The binder covers a surface with two characters. One side is a greasy helix, rich in leucine and aromatic side chains; the other is a set of strands studded with positive charge. The target is a cation transporter from Magnetospirillum, and the sequence shown may be just one domain of it. Every structure and every verdict on binding here comes from computation, not from an experiment.

Target sequence: MDKVAALEVRHRISLAGSAEIAAAALAGLPGLVQVEGRGQRLDLAYDLRLVNLDSILTVVRLAGIQPKTSMLARLHRAWIRFTDDNALSSATDPGHGCCSRPPKGR
Starting binder sequence: SAYEKFIAEIFKLVEKGDIDAIMKVIIEFLEKNPGILRKLLRKLENDDDDDDDDDDDDENELIDLLVDIMKDLKFYGSGKNRRIIIKFIKKKS

Structure prediction before any mutation:
Amino acid sequence: MDKVAALEVRHRISLAGSAEIAAAALAGLPGLVQVEGRGQRLDLAYDLRLVNLDSILTVVRLAGIQPKTSMLARLHRAWIRFTDDNALSSATDPGHGCCSRPPKGR
Amino acid sequence: SAYEKFIAEIFKLVEKGDIDAIMKVIIEFLEKNPGILRKLLRKLENDDDDDDDDDDDDENELIDLLVDIMKDLKFYGSGKNRRIIIKFIKKKS
């Protein structure tokens, strides 16, 4: 049974509320490698194989904190979703010979 | 404003997934906005500064977006596009 290597990405998200409260609400979420809240900016590191931005933002909203709603903030999150999808697709389709890393345990 | 037109154009190109076009639009924008270019280069060169409290909240959002795009282009972008950005860095330094 192969272990799936972590696909860690790091992003900064703007919130319309306390990033410290949002970070506290995210503590212990499976797949979240690191979370740090500072003012209204939430720094995230997460494993795309376990969690995505939408799941993280759902937890943040349940804590009473909304993501920032400006067009720039929405564009930034759309970019993150786009690149997260690309990163996940690249990690699951190595057919272009981009990976020469020897597999661990194989 | 100038940022609104830039944002709308980038939205359109992200929906198409046209990374090279996105890069061209960003380069043109940075040529016209050297203050933003300097802040972007500081963040990309691992200068973790503490002056997040600038005058323009939209500018901070824009810089964060551009940081993410440039980091992602390290994975997916051509070396040509990265060399163009490096030339801008050297020209302004």
């Amino acid at each position: 049974m192969d272990k799936v290597a972590a696909l860690e990405v790091r992003h900064r998200i703007s919130l319309a509320g306390s990033a410290e409260i949002a970070a506290a609400a995210l503590a212990g979420l499976p797949g979240l490698v690191q979370v740090e809240g500072r003012g209204q900016r939430l720094d995230l590191a997460y494993d795309l194989r376990l969690v995505n931005l939408d799941s993280i933002l759902t937890v943040v909203r349940l804590a009473g904190i909304q993501p920032k709603t400006s067009m720039l903030a929405r564009l930034h999150r759309a970019w993150i979703r786009f690149t997260d999808d690309n990163a996940l697709s690249s990690a699951t389709d190595p057919g272009h010979g981009c990976c020469s890393r020897p597999p661990k345990g194989r | 404003s100038a940022y609104e037109k830039f944002i709308a154009e980038i939205f359109k190109l992200v929906e198409k997934g046209d990374i090279d076009a996105i890069m061209k639009v960003i380069i043109e924008f940075l040529e016209k906005n050297p203050g933003i270019l300097r802040k972007l280069l500081r963040k990309l060169e691992n200068d973790d500064d503490d002056d997040d409290d600038d005058d323009d909240d939209d500018e901070n959002e824009l810089i964060d977006l551009l940081v993410d795009i440039m980091k992602d282009l390290k994975f997916y972008g051509s070396g040509k596009n990265r060399r163009i950005i490096i030339k801008f860095i050297k020209k302004k330094s």

The target's helix offers Met71, Leu72, Leu75, Ala78, Trp79 and Phe82, with His76 and Thr83 beside them. Its strands bring Arg10, His11, Arg12, Ser14, Arg38 and Arg41, and a loop adds Lys68. The binder, a 93-residue minibinder, meets the greasy helix mainly with its helices 1 and 4. Acidic residues on helix 4 face the charged and polar groups. This starting design is the first incumbent.

### Variant 1: positions 68, 69 and 72

What happens on helix 4 when aspartate 68 becomes histidine, isoleucine 69 becomes tryptophan and aspartate 72 becomes asparagine?

The variant scores below the incumbent, which stays. In the incumbent, Asp68 hydrogen-bonds to the target's His76, Ile69 lies against Trp79, and Asp72 hydrogen-bonds to Trp79 and touches Thr83. The variant's modelled pose is too uncertain to show what replaces these. One likely factor is the loss of negative charge at 68, beside a histidine.

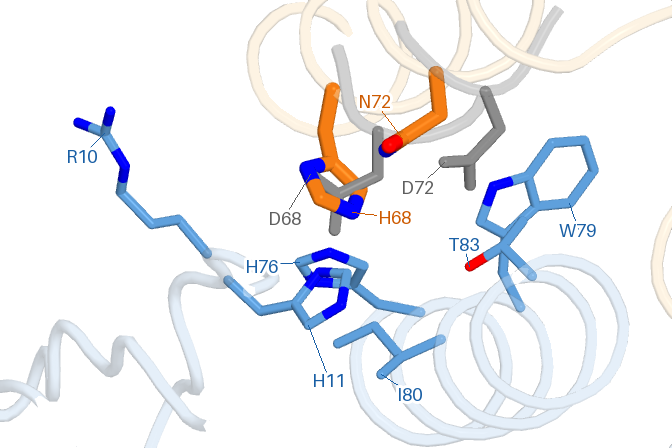
Binder changes aspartate 68 to histidine and aspartate 72 to asparagine, old side chains gray and new ones orange, with target residues including His11, His76, Trp79 and Thr83 in blue. Here and below, any dashes link polar atoms that lie close in one sampled model; the text counts only contacts that most of the models share.

### Variant 2: positions 10, 65 and 72

How does the starting design respond to isoleucine 10 to lysine on helix 1, with leucine 65 to serine and aspartate 72 to glutamate on helix 4?

These changes are expected to reduce affinity, so the incumbent is kept. Ile10 rests on the target's Leu75, and Leu65 covers Leu75, His76 and Trp79; Asp72 bonds to Trp79. No dependable pose shows the new contacts. Probably a charged lysine and a small polar serine suit this greasy patch poorly.

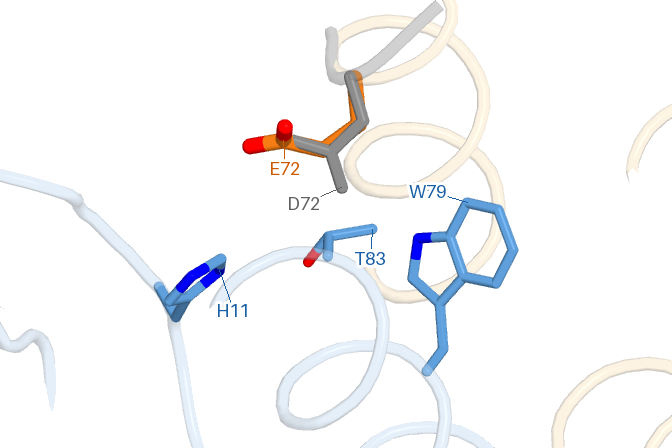
Close-up of aspartate 72 to glutamate, with the target's His11, Trp79 and Thr83.

### Variant 3: positions 7 and 11

Can helix 1 take isoleucine 7 to methionine and phenylalanine 11 to leucine?

It is predicted to bind about as well as the incumbent, which is not replaced. Ile7 touches the target's Met71, Leu72 and Leu75, and Met7 keeps the two leucines. Phe11 touches Met71 and Leu75, while Leu11 keeps only Leu75. Both new side chains are still greasy, which may be why the loss of Met71 contact costs little.

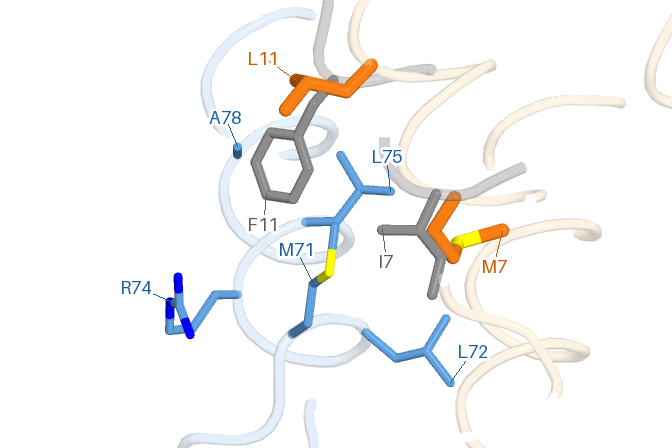
Close-up of isoleucine 7 to methionine and phenylalanine 11 to leucine, with the target's Met71, Leu72, Arg74, Leu75 and Ala78.

### Variant 4: positions 65, 69 and 76

What if helix 4 carries leucine 65 to serine, isoleucine 69 to tyrosine and tyrosine 76 to histidine?

This is a poorer predicted binder, and the incumbent remains. Leu65 spans Leu75, His76 and Trp79 on the target, Ile69 adds to the cover on Trp79, and Tyr76 sits by Asn86. The new pose cannot be trusted in detail. Serine 65 again leaves little greasy surface, a plausible contributor.

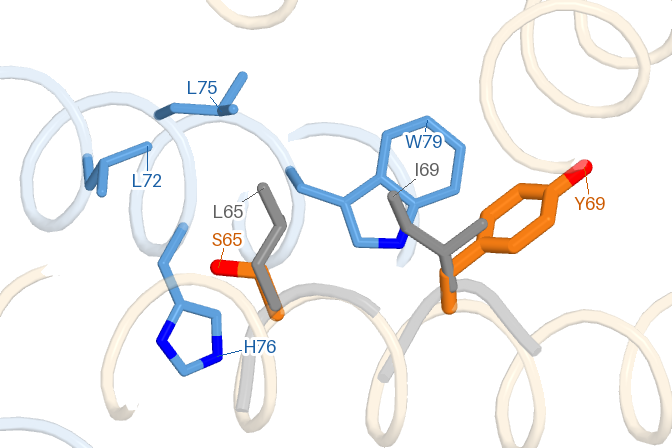
Close-up of leucine 65 to serine and isoleucine 69 to tyrosine, with the target's Leu72, Leu75, His76 and Trp79.

### Variant 5: positions 61 and 65

Does helix 4 gain from a shorter acid and a larger greasy group, glutamate 61 to aspartate with leucine 65 to phenylalanine?

The computed affinity is essentially unchanged, and the incumbent holds. Glu61 hydrogen-bonds to the target's Ser14, pairs with Lys68 and touches Leu72 and Ala73; Asp61 keeps only the Lys68 pairing and contact. Phe65 retains all of Leu65's partners and adds Leu72. Perhaps the gain at 65 offsets the loss at 61.

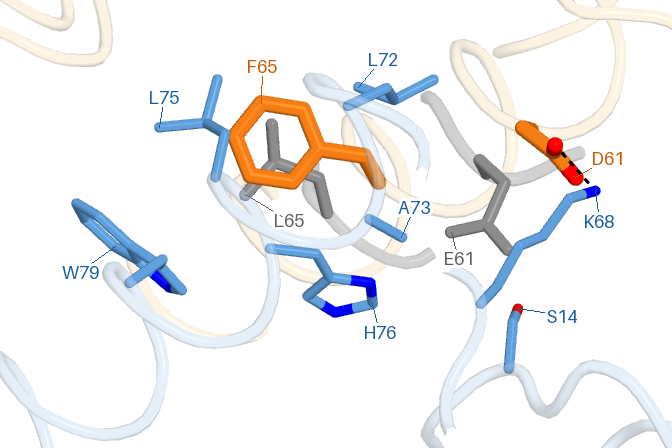
Close-up of glutamate 61 to aspartate and leucine 65 to phenylalanine, with the target's Ser14, Lys68, Leu72, Ala73, Leu75, His76 and Trp79.

### Variant 6: positions 22 and 76

What follows from isoleucine 22 to tyrosine on helix 2 and tyrosine 76 to phenylalanine on helix 4?

Predicted binding stays level, so the incumbent is retained. Ile22 touches the target's Trp79, but Tyr22 has no lasting partner; Phe76 stays by Asn86, as Tyr76 does. The whole pose shifts: Ile10 and Leu65 lose Leu75, while Glu4 reaches Met71 and Phe11 reaches Trp79. These exchanges may roughly cancel.

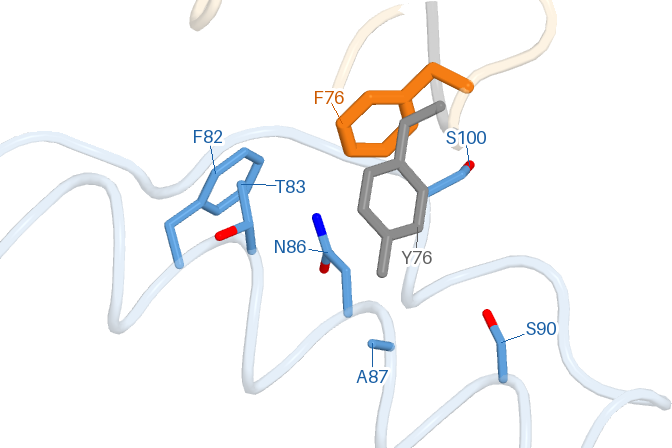
Close-up of tyrosine 76 to phenylalanine, with target residues including Phe82, Thr83, Asn86 and Ala87.

### Variant 7: positions 60 and 76

Do the ends of helix 4 matter when asparagine 60 becomes serine and tyrosine 76 becomes phenylalanine?

The variant scores level with the incumbent and does not displace it. Asn60 lies against the target's Arg41, and the smaller Ser60 makes only a glancing contact. Tyr76 touches Asn86, whereas Phe76 touches nothing consistently. Both sites look peripheral to predicted binding.

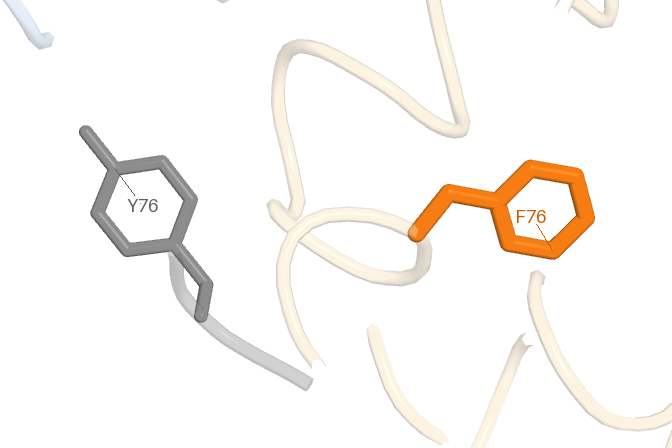
Close-up of tyrosine 76 to phenylalanine, the old binder laid onto the new pose, with no target residue close enough to be drawn.

### Variant 8: positions 62 and 64

How does helix 4 fare with leucine 62 to serine and aspartate 64 to tryptophan?

The pair is computed to be unfavorable, and the incumbent stays. Leu62 covers the target's Leu72, and Asp64 forms a salt bridge with Arg41. The variant's own contacts cannot be read with confidence. Tryptophan has no charge with which to answer the arginine, a likely part of the cost.

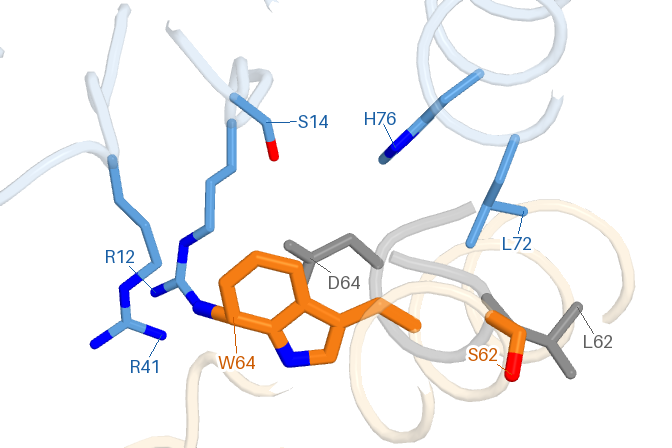
Close-up of leucine 62 to serine and aspartate 64 to tryptophan, with the target's Arg12, Ser14, Arg41, Leu72 and His76.

### Variant 9: positions 22 and 68

Are aromatic side chains welcome at two sites, through isoleucine 22 to phenylalanine and aspartate 68 to tryptophan?

The changes are predicted to weaken binding, leaving the incumbent in place. Ile22 touches the target's Trp79, and Asp68 hydrogen-bonds to His76. The model settles on no clear arrangement for the replacements. As with histidine 68, the negative charge beside His76 is gone, which may matter.

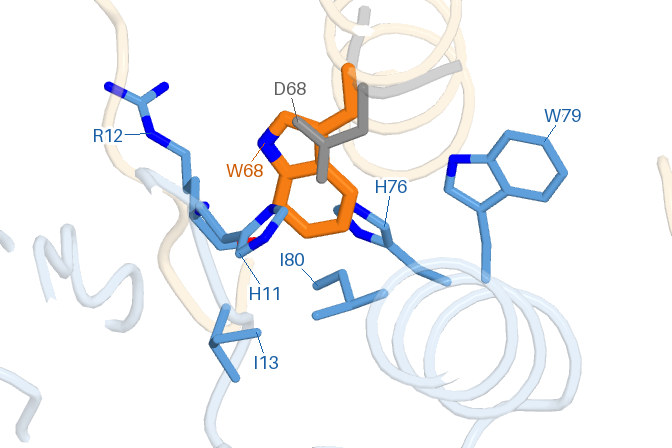
Close-up of aspartate 68 to tryptophan, the variant laid onto the earlier design's pose, with target residues including His11, Arg12, His76 and Trp79.

### Variant 10: positions 43, 52 and 61

What do lysine 43 to arginine on helix 3, aspartate 52 to tyrosine in the following loop and glutamate 61 to aspartate on helix 4 do together?

Together they are expected to enhance affinity, and this variant becomes the incumbent. Lys43 sits near the target's Arg12 and Arg41, like charges all; Arg43 is near Arg12 only. Asp52 has no steady partner, but Tyr52 hydrogen-bonds to Arg12 and lies on Arg41. Asp61 bonds to Ser14 and Ser70 and pairs with Arg41 and Lys68. The added polar contacts probably help, though the three changes cannot be separated.

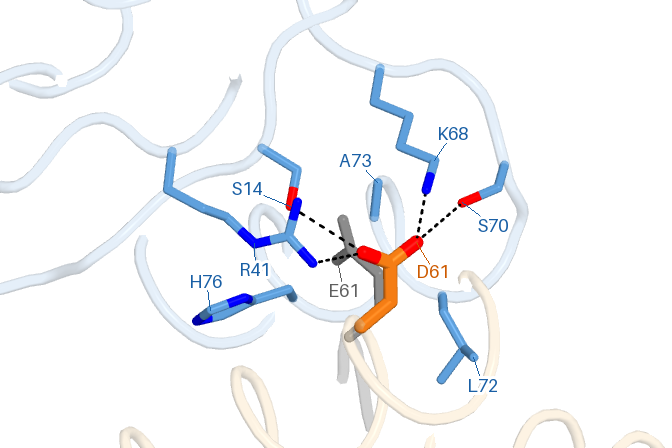
Close-up of glutamate 61 to aspartate, with target residues including Ser14, Arg41, Lys68, Ser70 and Leu72.

### Variant 11: positions 19 and 68

Starting from the new incumbent, what do isoleucine 19 to tryptophan on helix 2 and aspartate 68 to asparagine on helix 4 bring?

The variant scores far below the incumbent, which is kept. Ile19 touches the target's Phe82, and Asp68 now hydrogen-bonds to both His11 and His76. No reliable pose emerges for the new side chains. Asparagine is close to aspartate in size but uncharged, so lost charge may again contribute.

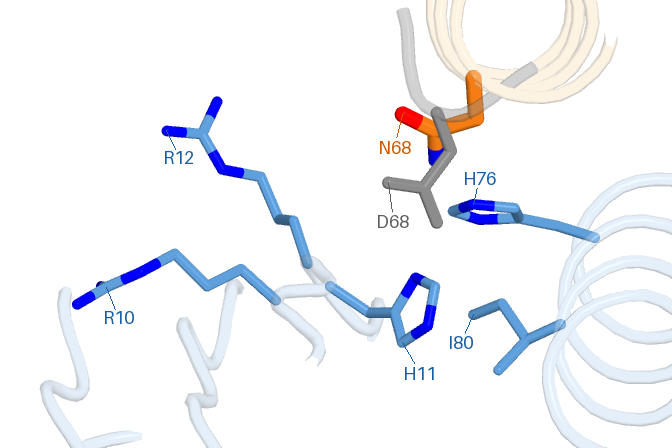
Close-up of aspartate 68 to asparagine, with the target's Arg10, His11, Arg12, His76 and Ile80.

### Variant 12: positions 14 and 65

Does more greasy bulk suit the interface, with valine 14 to leucine on helix 1 and leucine 65 to phenylalanine on helix 4?

This is a far better predicted binder, and it becomes the incumbent. Val14 touches the target's Trp79 and Phe82; Leu14 adds Ala78. Leu65 touches Leu75 and His76, while Phe65 also covers Leu72 and Trp79. Elsewhere, Ile19 reaches Trp79 and Asp64 pairs with Arg12, though Asp61 no longer lies against Lys68. Larger greasy surfaces likely help, but the two changes share the credit.

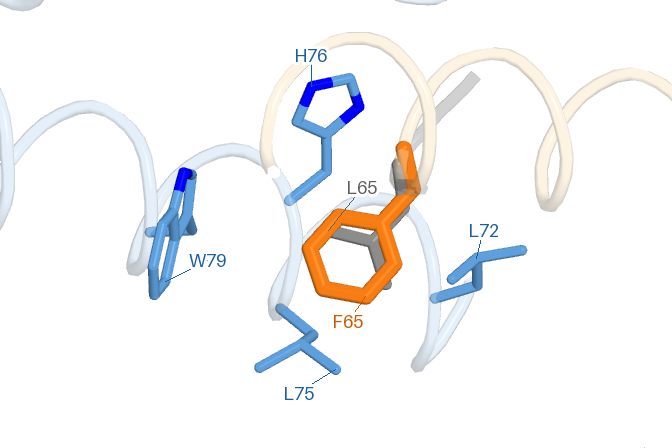
Close-up of leucine 65 to phenylalanine, with the target's Leu72, Leu75, His76 and Trp79.

### Variant 13: positions 62 and 69

Can helix 4 exchange greasy groups, leucine 62 to phenylalanine and isoleucine 69 to leucine?

Predicted affinity drops sharply, and the incumbent stands. Yet Phe62 still covers the target's Leu72, and Leu69 still covers Trp79. Leu73 even gains Trp79, while Asp61 loses its contact with Leu72. So small a difference in contacts does not explain so large a drop.

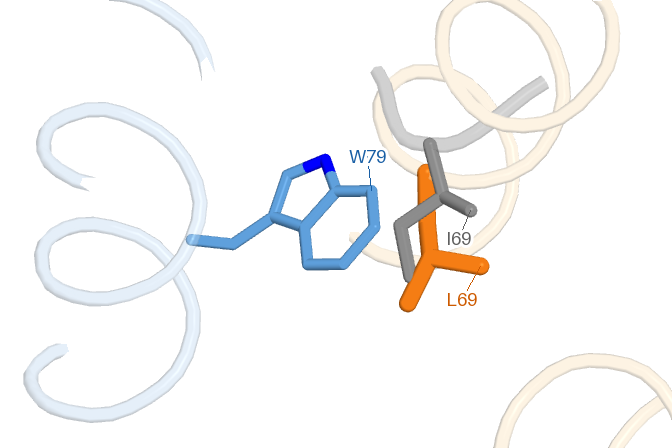
Close-up of isoleucine 69 to leucine, with the target's Trp79.

### Variant 14: positions 10 and 14

What if helix 1 is trimmed, isoleucine 10 to valine and leucine 14 to threonine?

The result is computed to be strongly unfavorable, and the incumbent is unchanged. Val10 keeps Ile10's contact with the target's Leu75. Leu14, however, covers Ala78, Trp79 and Phe82, and Thr14 only grazes Leu75. Ile7 also loses Leu75. The smaller, more polar threonine probably leaves the greasy patch uncovered.

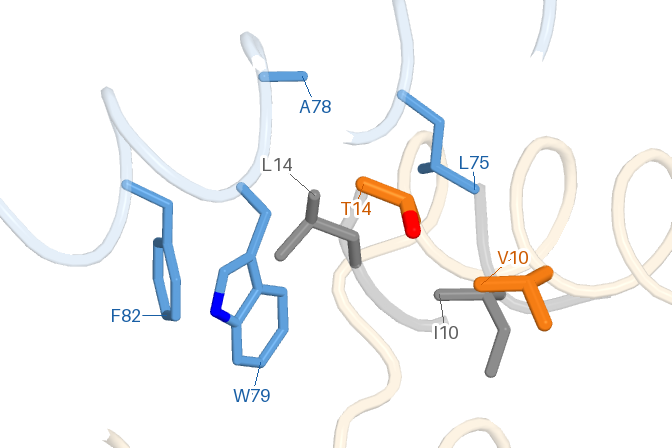
Close-up of isoleucine 10 to valine and leucine 14 to threonine, with the target's Leu75, Ala78, Trp79 and Phe82.

### Variant 15: positions 11, 19 and 68

How do phenylalanine 11 to isoleucine, isoleucine 19 to phenylalanine and aspartate 68 to leucine perform across helices 1, 2 and 4?

They are predicted to weaken binding greatly, so the incumbent remains. Phe11 touches the target's Met71, Arg74 and Leu75; Ile19 touches Trp79 and Phe82; Asp68 bonds to His11 and His76. What the new side chains touch is unclear. Leucine 68 cannot supply a charge or a side-chain hydrogen bond to the histidines, one probable loss.

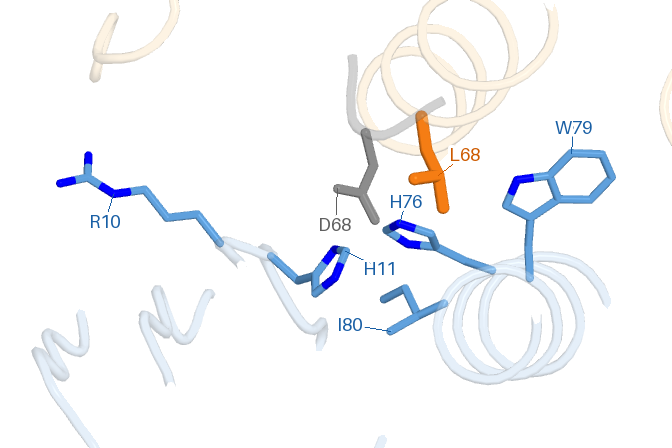
Close-up of aspartate 68 to leucine, with the target's Arg10, His11, His76, Trp79 and Ile80.

### Variant 16: positions 11 and 72

What comes of phenylalanine 11 to tryptophan on helix 1 with aspartate 72 to threonine on helix 4?

The pair scores above the incumbent and takes its place. Phe11 touches the target's Met71, Arg74 and Leu75; Trp11 gives up Met71 but gains Ala78. Asp72 hydrogen-bonds to Trp79 and Thr83, and Thr72 replaces those bonds with simple contact to both. Leu73 also reaches Trp79. Tryptophan's broad greasy surface may help, but neither change is isolated.

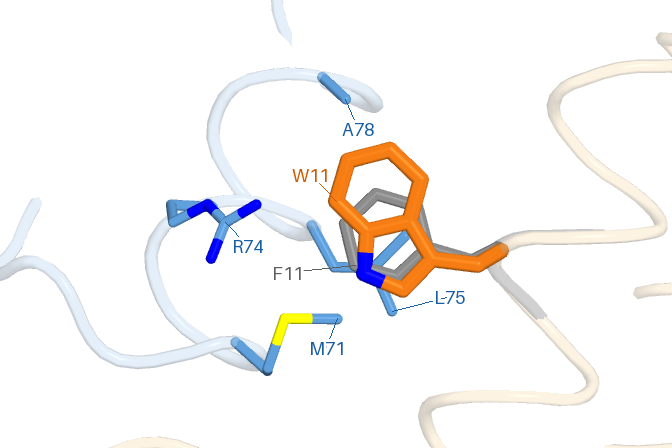
Close-up of phenylalanine 11 to tryptophan, with the target's Met71, Arg74, Leu75 and Ala78.

### Variant 17: positions 7 and 14

How does helix 1 cope with isoleucine 7 to leucine and leucine 14 to alanine?

Much worse than the incumbent, by prediction, so the incumbent stays. Leu7 keeps the target's Leu72 and Leu75 but drops Met71. Ala14 loses all of Leu14's partners: Ala78, Trp79 and Phe82. Trp11 also leaves Arg74, and a new salt bridge from Asp50 to Arg38 does not make up for this. Alanine is probably too small to fill the site.

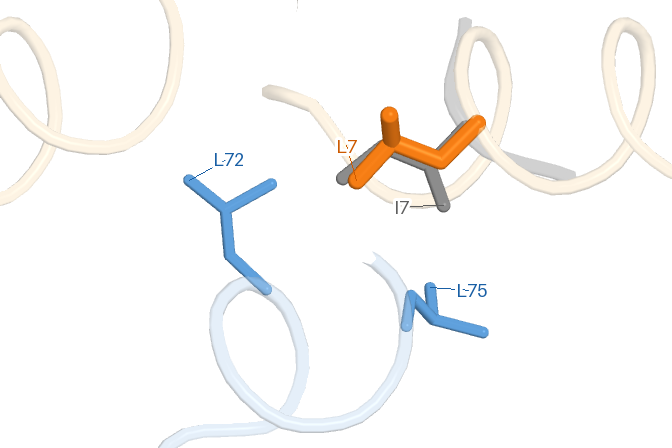
Close-up of isoleucine 7 to leucine, the old binder laid onto the new pose, with the target's Leu72 and Leu75.

### Variant 18: positions 14 and 76

What do leucine 14 to proline on helix 1 and tyrosine 76 to phenylalanine on helix 4 do?

A large loss of affinity is predicted, and the incumbent is kept. Pro14 has no steady partner on the target, Ile19 loses Trp79 and Phe82, and Tyr52 loses Arg41. Position 76 touches nothing before or after, and its same change leaves predictions level in two earlier variants. Proline, which fits poorly inside a helix, is the likelier cause.

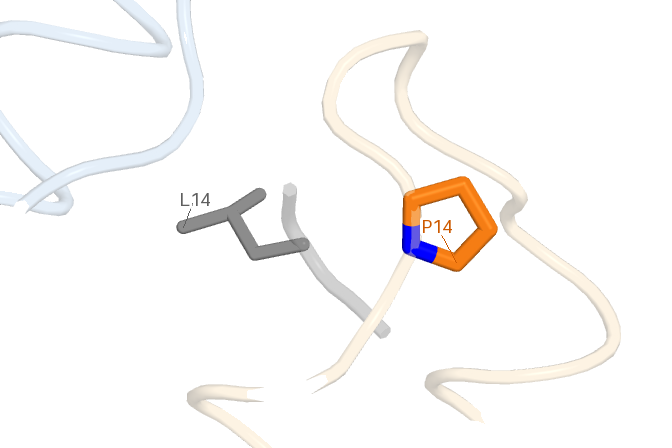
Close-up of leucine 14 to proline, the old binder laid onto the new pose, with no target residue close enough to be drawn.

### The best design and what the target wants

The best design is the variant with Trp11 and Thr72, which also carries Leu14, Arg43, Tyr52, Asp61 and Phe65. It is predicted to bind far more strongly than the starting design.

Final binder sequence: SAYEKFIAEIWKLLEKGDIDAIMKVIIEFLEKNPGILRKLLRRLENDDDDDYDDDDDDENDLIDFLVDIMKTLKFYGSGKNRRIIIKFIKKKS

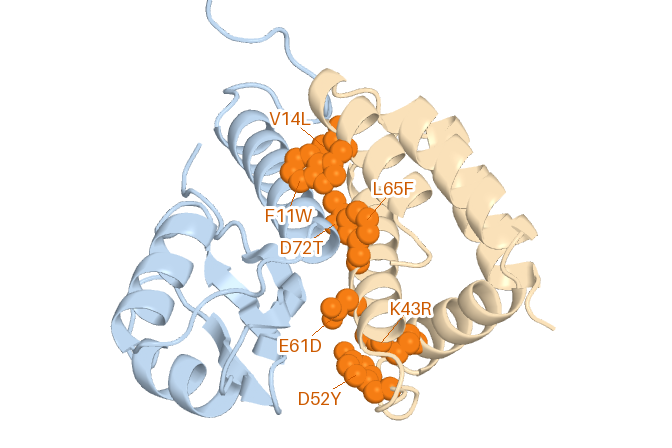
The whole final complex, target pale blue and binder pale orange, with the side chains that differ from the start shown as orange spheres.

For the target's greasy helix, the predictions favor large greasy side chains on the binder. Position 14 is the clearest case: leucine appears in a large gain, while threonine, alanine and proline each appear in a large loss. Position 65 favors phenylalanine or leucine over serine. Position 11 accepts leucine and does well with tryptophan, though only in company. Position 10 should stay greasy, and position 7 tolerates methionine.

For the histidines and positive charges, the predictions favor acids. Aspartate 68 faces His11 and His76, and all four uncharged or weakly basic replacements coincide with losses, always beside other changes. Aspartate 64 pairs with Arg12 and Arg41, and aspartate 61 with Arg41 and Lys68. Tyrosine 52 adds contacts to the two arginines, within a favorable trio.

Some lessons stay open. Isoleucine 69 and leucine 62 are best left alone, although contacts do not explain why even greasy swaps fail there. Position 72 does not need its acid, since threonine sits in the best design. Positions 60 and 76 appear to matter little. Above all, avoid small or polar groups against Leu75 and Trp79, and avoid giving up the charge at 68.